Redesigning an antibody against a histidine-bearing helical surface

The residue that gives this site its character is a histidine on a helix; in Hpt domains, such a histidine typically accepts and passes on a phosphate group. Around it lie several glutamates, and further along the surface is a greasy patch. The binder was an antibody Fv, a heavy and a light variable domain, with each chain numbered sequentially from its first residue.

Target, Hpt domain protein from Rhodobacterales: MIDWARVRELQDEIGADDFGEIVEVFMEEVEAAIGALPDADKGSELEELMHLIKGCAWNLGFRELGKLCAAGEAAAEAGNGGSVDIDAVMQAFEAAQKVFTEGLQEQRVA
Starting antibody, heavy then light chain: VH: EVQLVESGGGLVKPGGSLKLSCTASGFTDDDGRMSWVRQTPEKRLEWVAFIGPTGNNKYYPDTVKGRFTISRDNAENTLYLQMSSLKSEDTAIYYCAREDVEFQRYWGLGTTLTVSS VL: DIQMTQSPSSLSASLGGRVTITCKASQDISINLAWYQHKPGKGPRLLIHYIRIKIPGIPSRFSGSGSGRDYSFSISNLEPEDVATYYCLQERFYLSFGAGTKLELK

Folding the sequences together gives this model.
């Protein structure tokens, strides 16, 4: 589920001219971090990647991805990084990205 | 409403010890990263300690490593900074800082440590 | 450690004017750049994070820009309450502050 109220707040905070650029930067940051997950150590590298994705996710309204990464960050910090389901994180991002992109297209048409 | 309240500052002689506390309230159940940051008399802000959400990961800059210990009690919503082997250059206002789930960072008003003979 | 080089160290400007403060990071910090206002007797106040996203309640006259290693912060239509010290902060690799910019009105 996308928190569209948060998306509208972000649009208002940045302005229409800059919104597309900042969304692209957040998406690139998440994509890079997700690409690094398979090779990350299960300690501090995983913790930092989870933290980074969490921040981007909350700003874009990707609530499910944000919750998964918050749990992953805590697990990695506690020494339980092996329990983090990386595939679930990747799937949550892909699902959110699709819904987000389609929702923005509908906003443009309206 | 979120609030961070530091306490425990005071006047200490060089080589002495002191423990600072910070009580957090008004945050959701997400335990955020917390830090201690100090403002020197020269008005520079310096990070001095970091602790992860569960209290297991702790990190310090070289200037305080081995002398300062950060810890947290999540049940009491309290952050601590145990300081030992204090030096005059540790004189500063010490701020507690905490992230929320939207990555906004909140700060207390600070507690003052003076290290002087 | 990441060094944040903030310029200038002090500014003096007129009411209603515009000022710009810059920070340069010693390595790429991507989007993890924040700007803070700090007044004596108060905790640091977060104004802008993620380079240009203003915190709710921060006036539109505050703005941020930049990318990679080079960042700018501007205040337009200066008001008396803007007298403060301003800091950039990188948050990609722990925390590193700029040295601060003291803003005063003429």
């Amino acid at each position: 589920m996308i928190d569209w109220a948060r998306v509208r707040e972000l649009q208002d905070e940045i302005g229409a001219d800059d919104f597309g650029e900042i969304v692209e930067v957040f998406m690139e940051e998440v994509e890079a971090a997700i690409g690094a997950l398979p090779d990350a150590d299960k300690g501090s590298e995983l913790e930092e990647l989870m933290h980074l994705i969490k921040g981007c996710a909350w700003n874009l309204g990707f609530r499910e991805l944000g919750k998964l990464c918050a749990a992953g960050e805590a697990a990695a910090e506690a020494g339980n990084g092996g329990s983090v389901d990386i595939d679930a994180v990747m799937q949550a991002f892909e699902a959110a990205q699709k819904v987000f992109t389609e929702g923005l297209q509908e906003q443009r048409v309206a | 409403e979120v609030q961070l309240v530091e306490s425990g500052g005071g006047l200490v002689k060089p080589g002495g010890s002191l423990k600072l506390s910070c009580t957090a309230s008004g945050f959701t159940d997400d335990d955020g990263r917390m830090s201690w940051v100090r403002q020197t008399p020269e008005k520079r802000l310096e990070w001095v300690a970091f602790i992860g959400p569960t209290g297991n990961n702790k990190y310090y800059p070289d200037t305080v490593k081995g002398r300062f210990t950060i810890s947290r009690d999540n049940a009491e919503n309290t952050l601590y900074l145990q300081m030992s082997s204090l030096k005059s250059e540790d004189t500063a206002i010490y701020y507690c800082a905490r992230e929320d789930v939207e990555f906004q960072r909140y700060w207390g008003l600070g507690t003052t440590l003076t290290v002087s003979s | 450690d990441i060094q944040m080089t903030q310029s200038p160290s002090s500014l003096s400007a007129s009411l209603g004017g515009r000022v710009t403060i810059t920070c340069k990071a010693s390595q790429d910090i991507s989007i993890n750049l924040a700007w803070y206002q700090h007044k004596p007797g108060k905790g640091p106040r977060l104004l802008i994070h993620y380079i240009r996203i203003k915190i709710p309640g921060i006036p539109s006259r505050f703005s941020g820009s930049g990318s990679g290693r080079d960042y700018s912060f501007s205040i337009s239509n200066l008001e008396p309450e803007d007298v403060a010290t301003y800091y950039c902060l990188q948050e990609r690799f722990y925390l590193s502050f700029g040295a601060g910019t003291k803003l005063e009105l003429k």

Everything below, structures and outcomes alike, was computed from predicted complexes; nothing was measured, and whether any of these designs really binds is unknown.

The histidine is target His51. In the starting model, heavy Arg33 hydrogen-bonded to it and formed salt bridges with target Glu47, Glu48 and Glu73. Heavy residues 54 to 57 lay along target Glu77, and heavy Phe103 packed against His51. The light chain covered the greasy patch, with Ile31, Tyr50 and Ile53 around target Phe26, while light Arg52 and Arg92 paired with acidic residues.

The first variant was heavy G52K + light I31F. Heavy Gly52 had only grazed target Glu77, and light Ile31 had packed on target Val25 and Phe26. Binding by this variant was predicted to trail that of the starting design, which was kept. Heavy Lys52 gained salt bridges with target Glu47 and Glu48, but backbone hydrogen bonds from heavy Gly55 and Asn56 to Glu77 disappeared, and light Phe31 no longer packed on Phe26. Those losses may have outweighed the new charge pairs, though the two swaps cannot be separated.

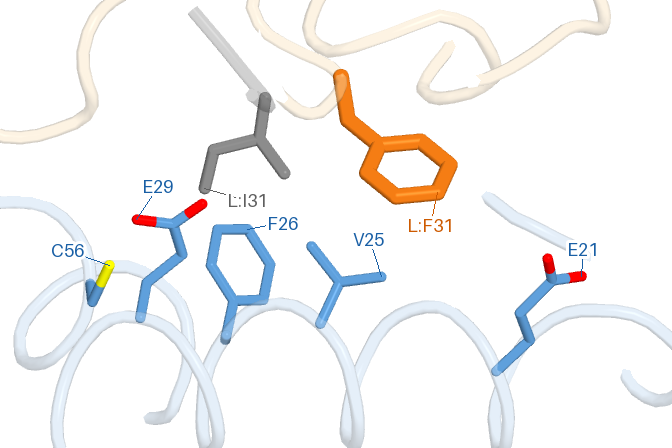
Light I31F beside target Val25, Phe26 and Glu29, with the old side chain gray, the new one orange and the target's residues blue. Here and below, any dashes link polar atoms that lie close in one sampled model; the text goes by what most predictions agree on, which may be fewer bonds.

Next came heavy V101N, at a third-loop position where valine had packed on target Trp58. With this swap applied, predicted contact with the target should persist about unchanged, so the starting design stayed in place. Heavy Asn101 still packed on Trp58, which probably explains the small effect.

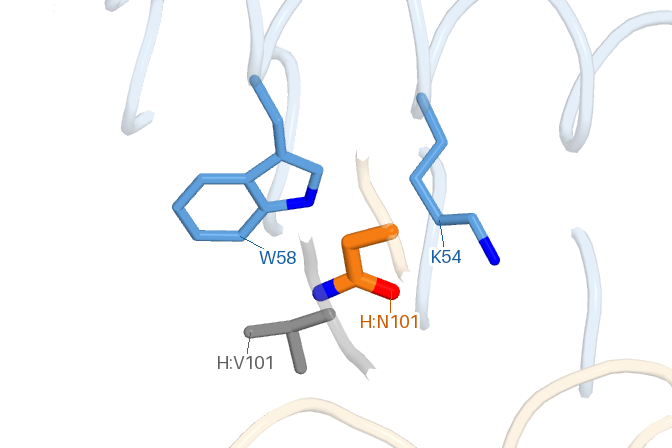
Heavy V101N beside target Lys54 and Trp58.

Heavy R33Y replaced the arginine that had paired with target Glu47, Glu48 and Glu73 and touched His51. Checked in silico, it looked like a severe downgrade, and the arginine stayed. The model gave no dependable placement for heavy Tyr33, so its contacts could not be read. The likeliest reason is the loss of a positive charge facing three glutamates.

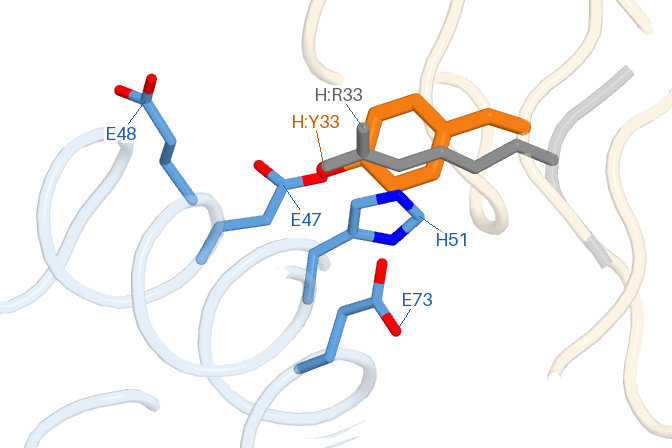
Heavy R33Y beside target Glu47, Glu48, His51 and Glu73.

Heavy R33S + light Y50V removed the same arginine along with light Tyr50, which had packed on target Phe26 and Asn59. The paired substitution was predicted to reduce affinity for the target greatly, and it was dropped. Neither new residue had a placement worth trusting. Serine is uncharged, so the missing charge is again a plausible cause, but the loss of the light-chain aromatic came with it.

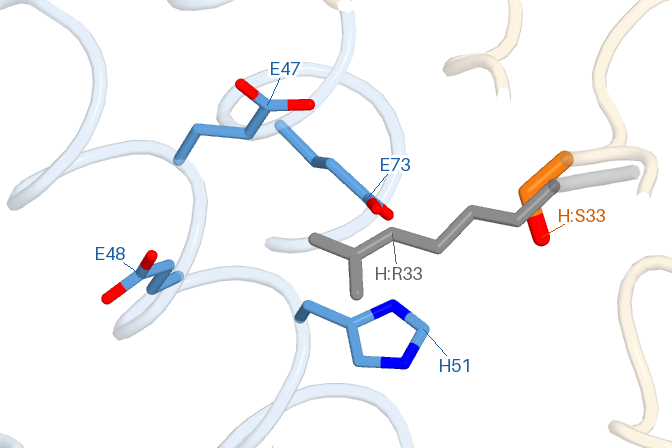
Heavy R33S beside target Glu47, Glu48, His51 and Glu73.

Heavy G52S returned to the second heavy loop, where glycine had only grazed target Glu77. The thing to know about this swap is that it was predicted to strengthen the interaction with the target, and it became the best design so far. Heavy Ser52 hydrogen-bonded to Glu77 and packed on it. Some neighboring hydrogen bonds were lost, including those from the backbones of heavy Gly55 and Asn56, so the gain likely reflects a small polar side chain meeting an acidic one.

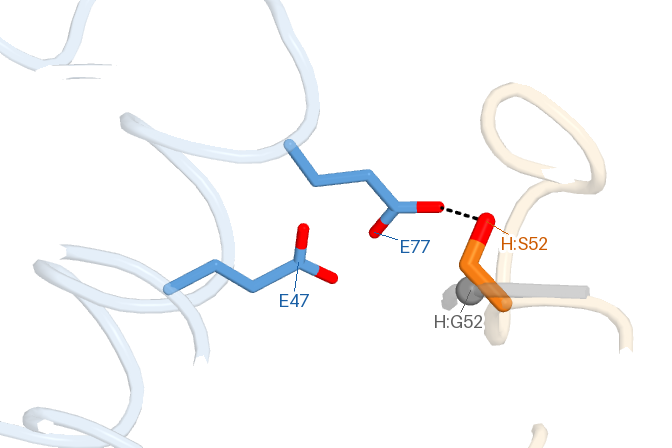
Heavy G52S beside target Glu47 and Glu77.

Heavy F103G + light Y50M changed two aromatics. Heavy Phe103 had packed on target His51, Lys54, Gly55 and Trp58, and light Tyr50 on Phe26. Binding by this variant was predicted to trail that of the best design so far, which was retained. Heavy Gly103 held no lasting contact, while light Met50 packed on Phe26 and Gly55. Heavy Glu102 gained a salt bridge with target Arg6, but this probably did not make up for the lost aromatic surface at heavy 103.

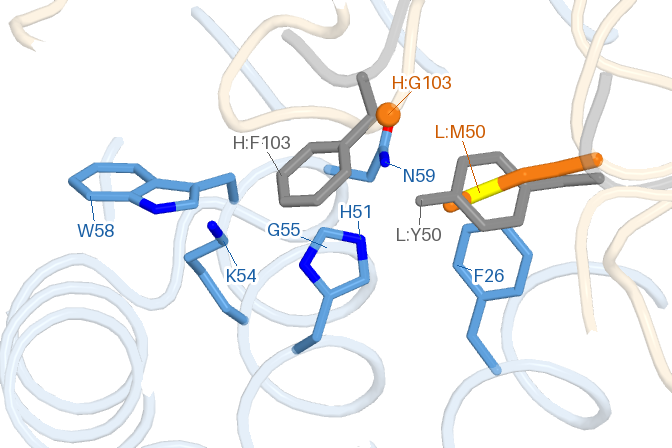
Light Y50M and heavy F103G beside target Phe26, His51, Gly55 and Asn59.

Heavy V101N + light K54R followed. Heavy Val101 now only brushed target Trp58, and light Lys54 only brushed target Glu13. With both swaps applied, predicted contact with the target should strengthen, and both were carried forward. Heavy Asn101 still only brushed Trp58, whereas light Arg54 hydrogen-bonded to the backbone of Glu13. Since V101N alone had been about neutral in the starting design, the arginine is the likelier contributor, though it was not tested by itself.

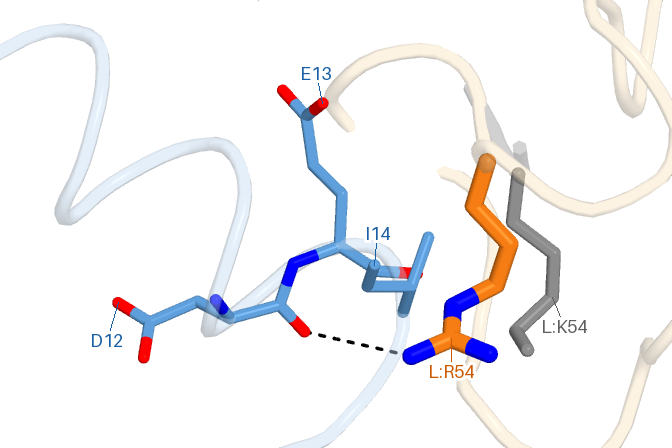
Light K54R beside target Asp12, Glu13 and Ile14.

Heavy R33Y was then tried in this improved background, where the arginine held salt bridges with target Glu48 and Glu73 and packed on His51. Checked in silico, it looked like a severe binder downgrade, and Arg33 was kept. This time heavy Tyr33 was clearly placed, with hydrogen bonds to Glu47 and Glu73 and packing on His51. Those contacts apparently could not replace a full positive charge among the glutamates.

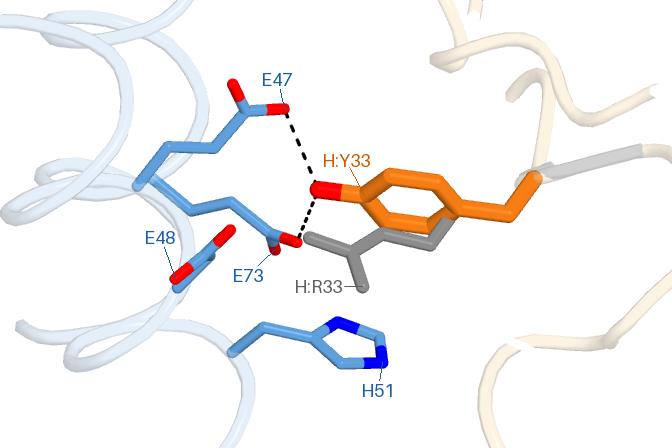
Heavy R33Y in the updated design, beside target Glu47, Glu48, His51 and Glu73.

Heavy T54G + heavy E102Y + light R52A changed three loops at once. Heavy Thr54 had bonded to target Glu77 through both side chain and backbone, heavy Glu102 had packed on Trp58, and light Arg52 had paired with Asp18 and Glu21. The triple substitution was predicted to enhance affinity for the target, and all three swaps were carried forward. Heavy Gly54 kept its backbone hydrogen bond, heavy Tyr102 packed on Arg6, Trp58 and Asn59, and light Ala52 kept packing on Ile22 without the salt bridges. The broad new aromatic contact may have helped, but the credit cannot be divided.

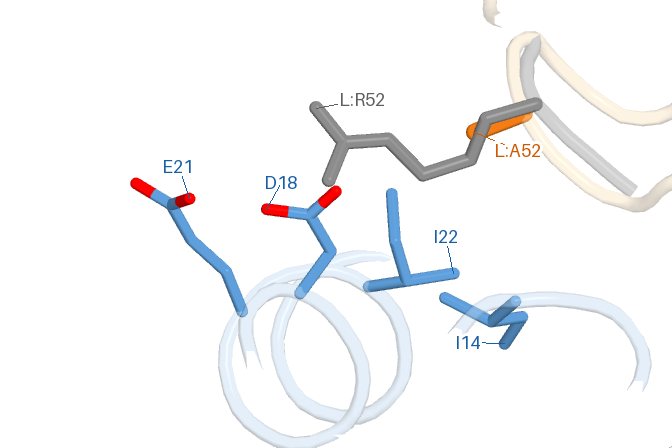
Light R52A beside target Ile14, Asp18, Glu21 and Ile22.

Heavy Y102F tested that new tyrosine, which packed on target Arg6, Trp58 and Asn59 and made a backbone hydrogen bond to Asn59. The thing to know about this swap is that it was predicted to leave the interaction about as it was, and Tyr102 stayed. Heavy Phe102 kept every one of those contacts, which suggests that the ring matters more here than the hydroxyl.

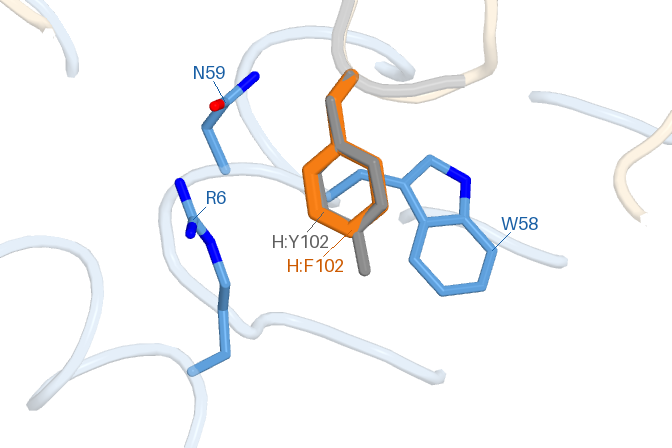
Heavy Y102F beside target Arg6, Trp58 and Asn59.

Heavy G54P altered the glycine whose backbone hydrogen-bonded to target Glu77. Binding by this variant was predicted to trail that of the best design so far, so Gly54 remained. Heavy Pro54 packed on Glu77 but lost that hydrogen bond, and so did the backbone of neighboring Gly55. Proline's rigidity probably suits this loop poorly.

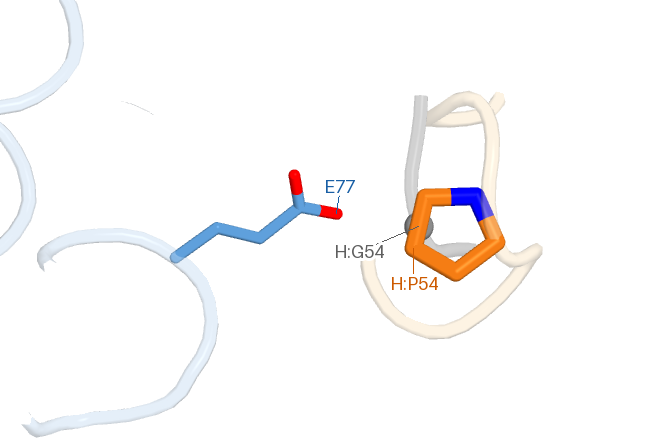
Heavy G54P beside target Glu77.

Heavy N56G + heavy N101D + light A52L came next. Heavy Asn56 had bonded to target Glu77 through side chain and backbone, heavy Asn101 had packed on Trp58, and light Ala52 on Ile22. With these swaps applied, predicted contact with the target should weaken, and none was kept. Heavy Gly56 retained only its backbone bond, heavy Asp101 still packed on Trp58, and light Leu52 added Ile14 to its contacts. Losing the polar side chain at heavy 56 may have contributed, but the three swaps were not separated.

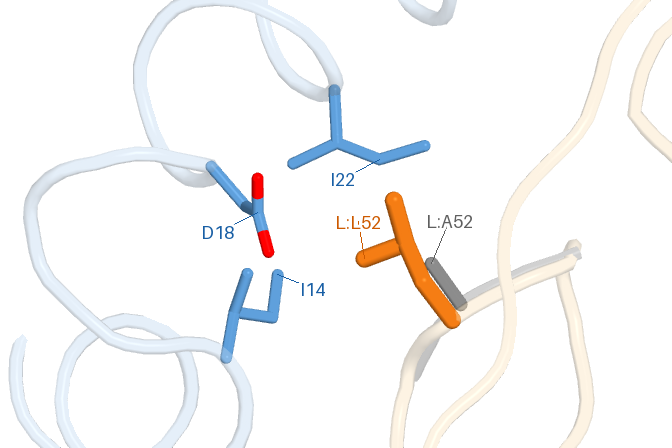
Light A52L beside target Ile14, Asp18 and Ile22.

Light A52Y + light P56Y placed two tyrosines in the second light loop, where Ala52 had packed on target Ile22 and Pro56 had grazed Glu13. Checked in silico, the pair looked like a wash, and the best design so far was unchanged. Light Tyr52 still packed on Ile22, while light Tyr56 found no lasting contact. The added bulk seemingly brought little new interaction.

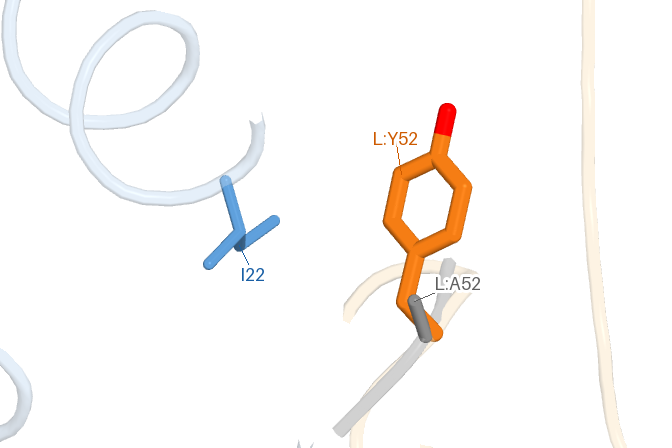
Light A52Y beside target Ile22.

Light S30T modified a serine that hydrogen-bonded to target Glu29. The substitution was predicted to be roughly neutral with respect to affinity for the target, and serine stayed. Light Thr30 kept the hydrogen bond and also packed on Glu29, as expected from two side chains that share a hydroxyl and differ by one methyl group.

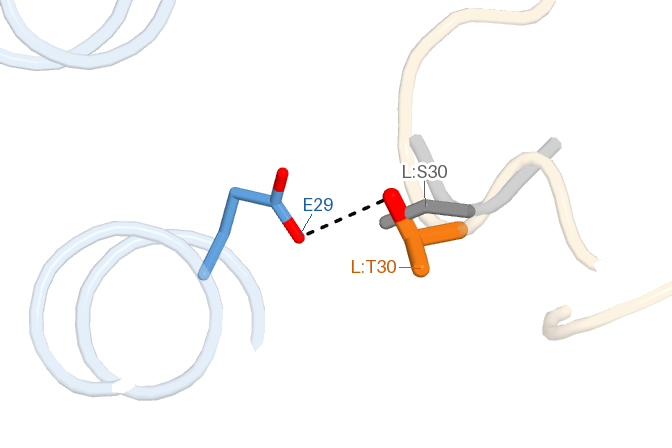
Light S30T beside target Glu29.

Heavy R33Y + heavy N101D + light F93S included the familiar arginine, now paired with target Glu48 and bonded to His51. Heavy Asn101 had packed on Trp58, and light Phe93 had no lasting contact. The thing to know about this combination is that it was predicted to weaken the interaction with the target, and it was set aside. Heavy Tyr33 hydrogen-bonded to Glu47 and packed on His51, heavy Asp101 only brushed Gly55 and Trp58, and light Ser93 touched nothing steadily. Loss of the arginine's charge is again a likely part of the cause.

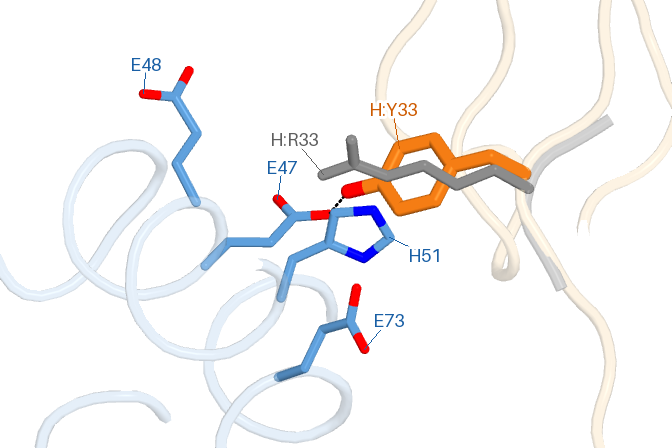
Heavy R33Y, from the variant that also carried heavy N101D and light F93S, beside target Glu47, Glu48, His51 and Glu73.

Heavy R33Y + heavy G54E combined that arginine swap with a change at Gly54, whose backbone bonded to target Glu77. Binding by this variant was predicted to trail that of the best design so far, which stood. Heavy Tyr33 again bonded to Glu47 and packed on His51; heavy Glu54 kept the backbone bond and packed on Glu77. Removing a positive charge and adding a negative one probably both sat badly with this acidic surface.

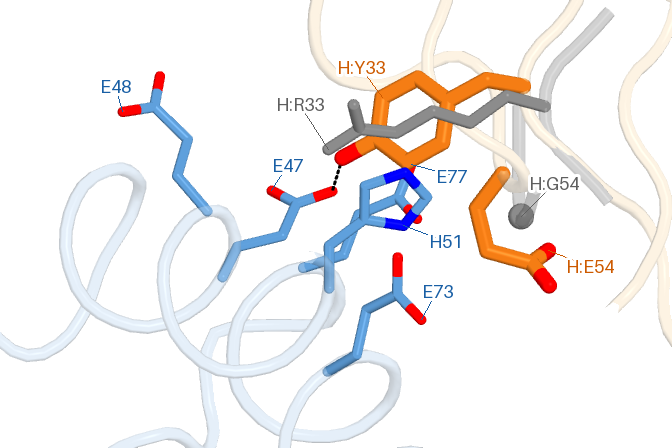
Heavy R33Y and heavy G54E beside target Glu47, Glu48, His51, Glu73 and Glu77.

Heavy F103V + light Y50F revisited two aromatic positions. Heavy Phe103 had packed on target His51 and Gly55, and light Tyr50 on Phe26 and Asn59. With both swaps applied, predicted contact with the target should weaken, and the original pair stayed. Heavy Val103 held no lasting contact, although light Phe50 kept its partners and added Gly55. Heavy Tyr102 shifted its packing from Arg6 to His51. Valine's smaller side chain probably could not fill phenylalanine's place.

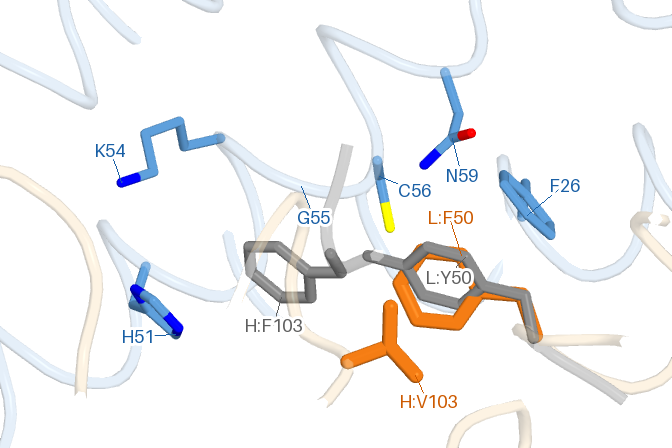
Light Y50F and heavy F103V beside target Phe26, His51, Gly55 and Asn59.

Light N32F + light E91R changed two residues that had made no lasting contact with the target. Checked in silico, the pair looked like a binder upgrade, and both swaps were carried forward. Light Phe32 packed on target Glu29 and Leu52, while light Arg91 only brushed His51. Heavy Arg33 regained its salt bridge with Glu47, and heavy Asn101 hydrogen-bonded to Asn59. The new aromatic contact with Leu52 is a plausible source of the gain, but swapping a negative charge for a positive one near an acidic surface may also have helped.

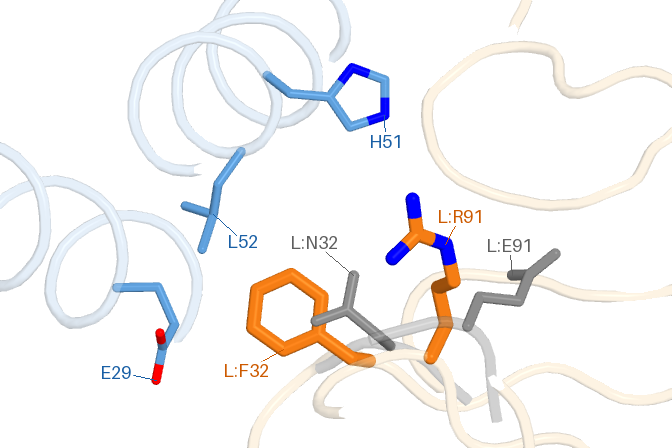
Light N32F and light E91R beside target Glu29, His51 and Leu52.

This last variant was the overall best, predicted to be far better than the starting design. It carried heavy G52S, T54G, V101N and E102Y, and light N32F, R52A, K54R and E91R.

Final antibody, heavy then light chain: VH: EVQLVESGGGLVKPGGSLKLSCTASGFTDDDGRMSWVRQTPEKRLEWVAFISPGGNNKYYPDTVKGRFTISRDNAENTLYLQMSSLKSEDTAIYYCAREDNYFQRYWGLGTTLTVSS VL: DIQMTQSPSSLSASLGGRVTITCKASQDISIFLAWYQHKPGKGPRLLIHYIAIRIPGIPSRFSGSGSGRDYSFSISNLEPEDVATYYCLQRRFYLSFGAGTKLELK

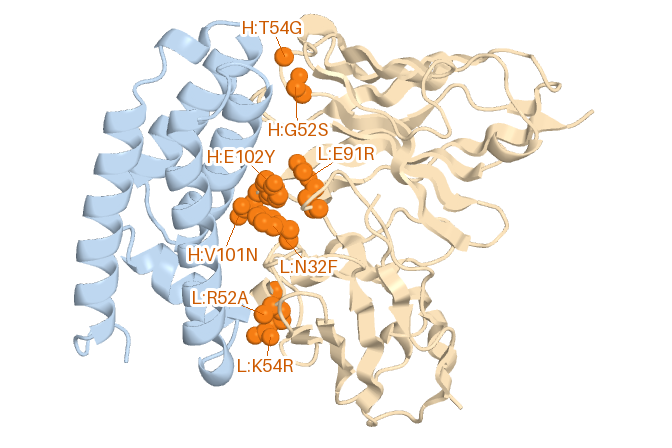
The whole final complex, target pale blue and binder pale orange, with the side chains that differ from the start shown as orange spheres.

What the predictions favor for this target is, first, a positive charge among Glu47, Glu48 and Glu73. Heavy Arg33 supplied it, and every variant without it fell behind, twice with R33Y as the only change. Tyrosine could touch His51 and still fall short.

Along Glu77, they favor a compact, polar second heavy loop. Serine at heavy 52 helped on its own, whereas lysine there belonged to a losing pair. Glycine suited heavy 54, proline did not, and glutamate failed alongside the loss of Arg33. Asparagine at heavy 56 looks worth keeping, though its removal was tested only in a group.

Around His51 and Trp58, an aromatic at heavy 102 is favored, with tyrosine and phenylalanine about equal. Phenylalanine at heavy 103 also seems valuable: glycine and valine both lost their contacts there, but each came with a change at light Tyr50. Asparagine at heavy 101 was tolerated, while aspartate appeared only in losing combinations and is best treated with caution.

On the light chain, the greasy patch around Val25, Phe26, Leu10 and Ile14 calls for Ile31, Tyr50 and Ile53, though Ile53 was never varied. Small alanine served at light 52, and larger residues there showed no benefit. Arginine at light 54, reaching the backbone of Glu13, and phenylalanine at light 32, packing on Leu52, are promising but were never isolated. Serine or threonine at light 30 met Glu29 equally well. Above all, the predictions advise against giving up positive charge at heavy 33, stiffening heavy 54, or trading the large aromatic at heavy 103 for a small side chain.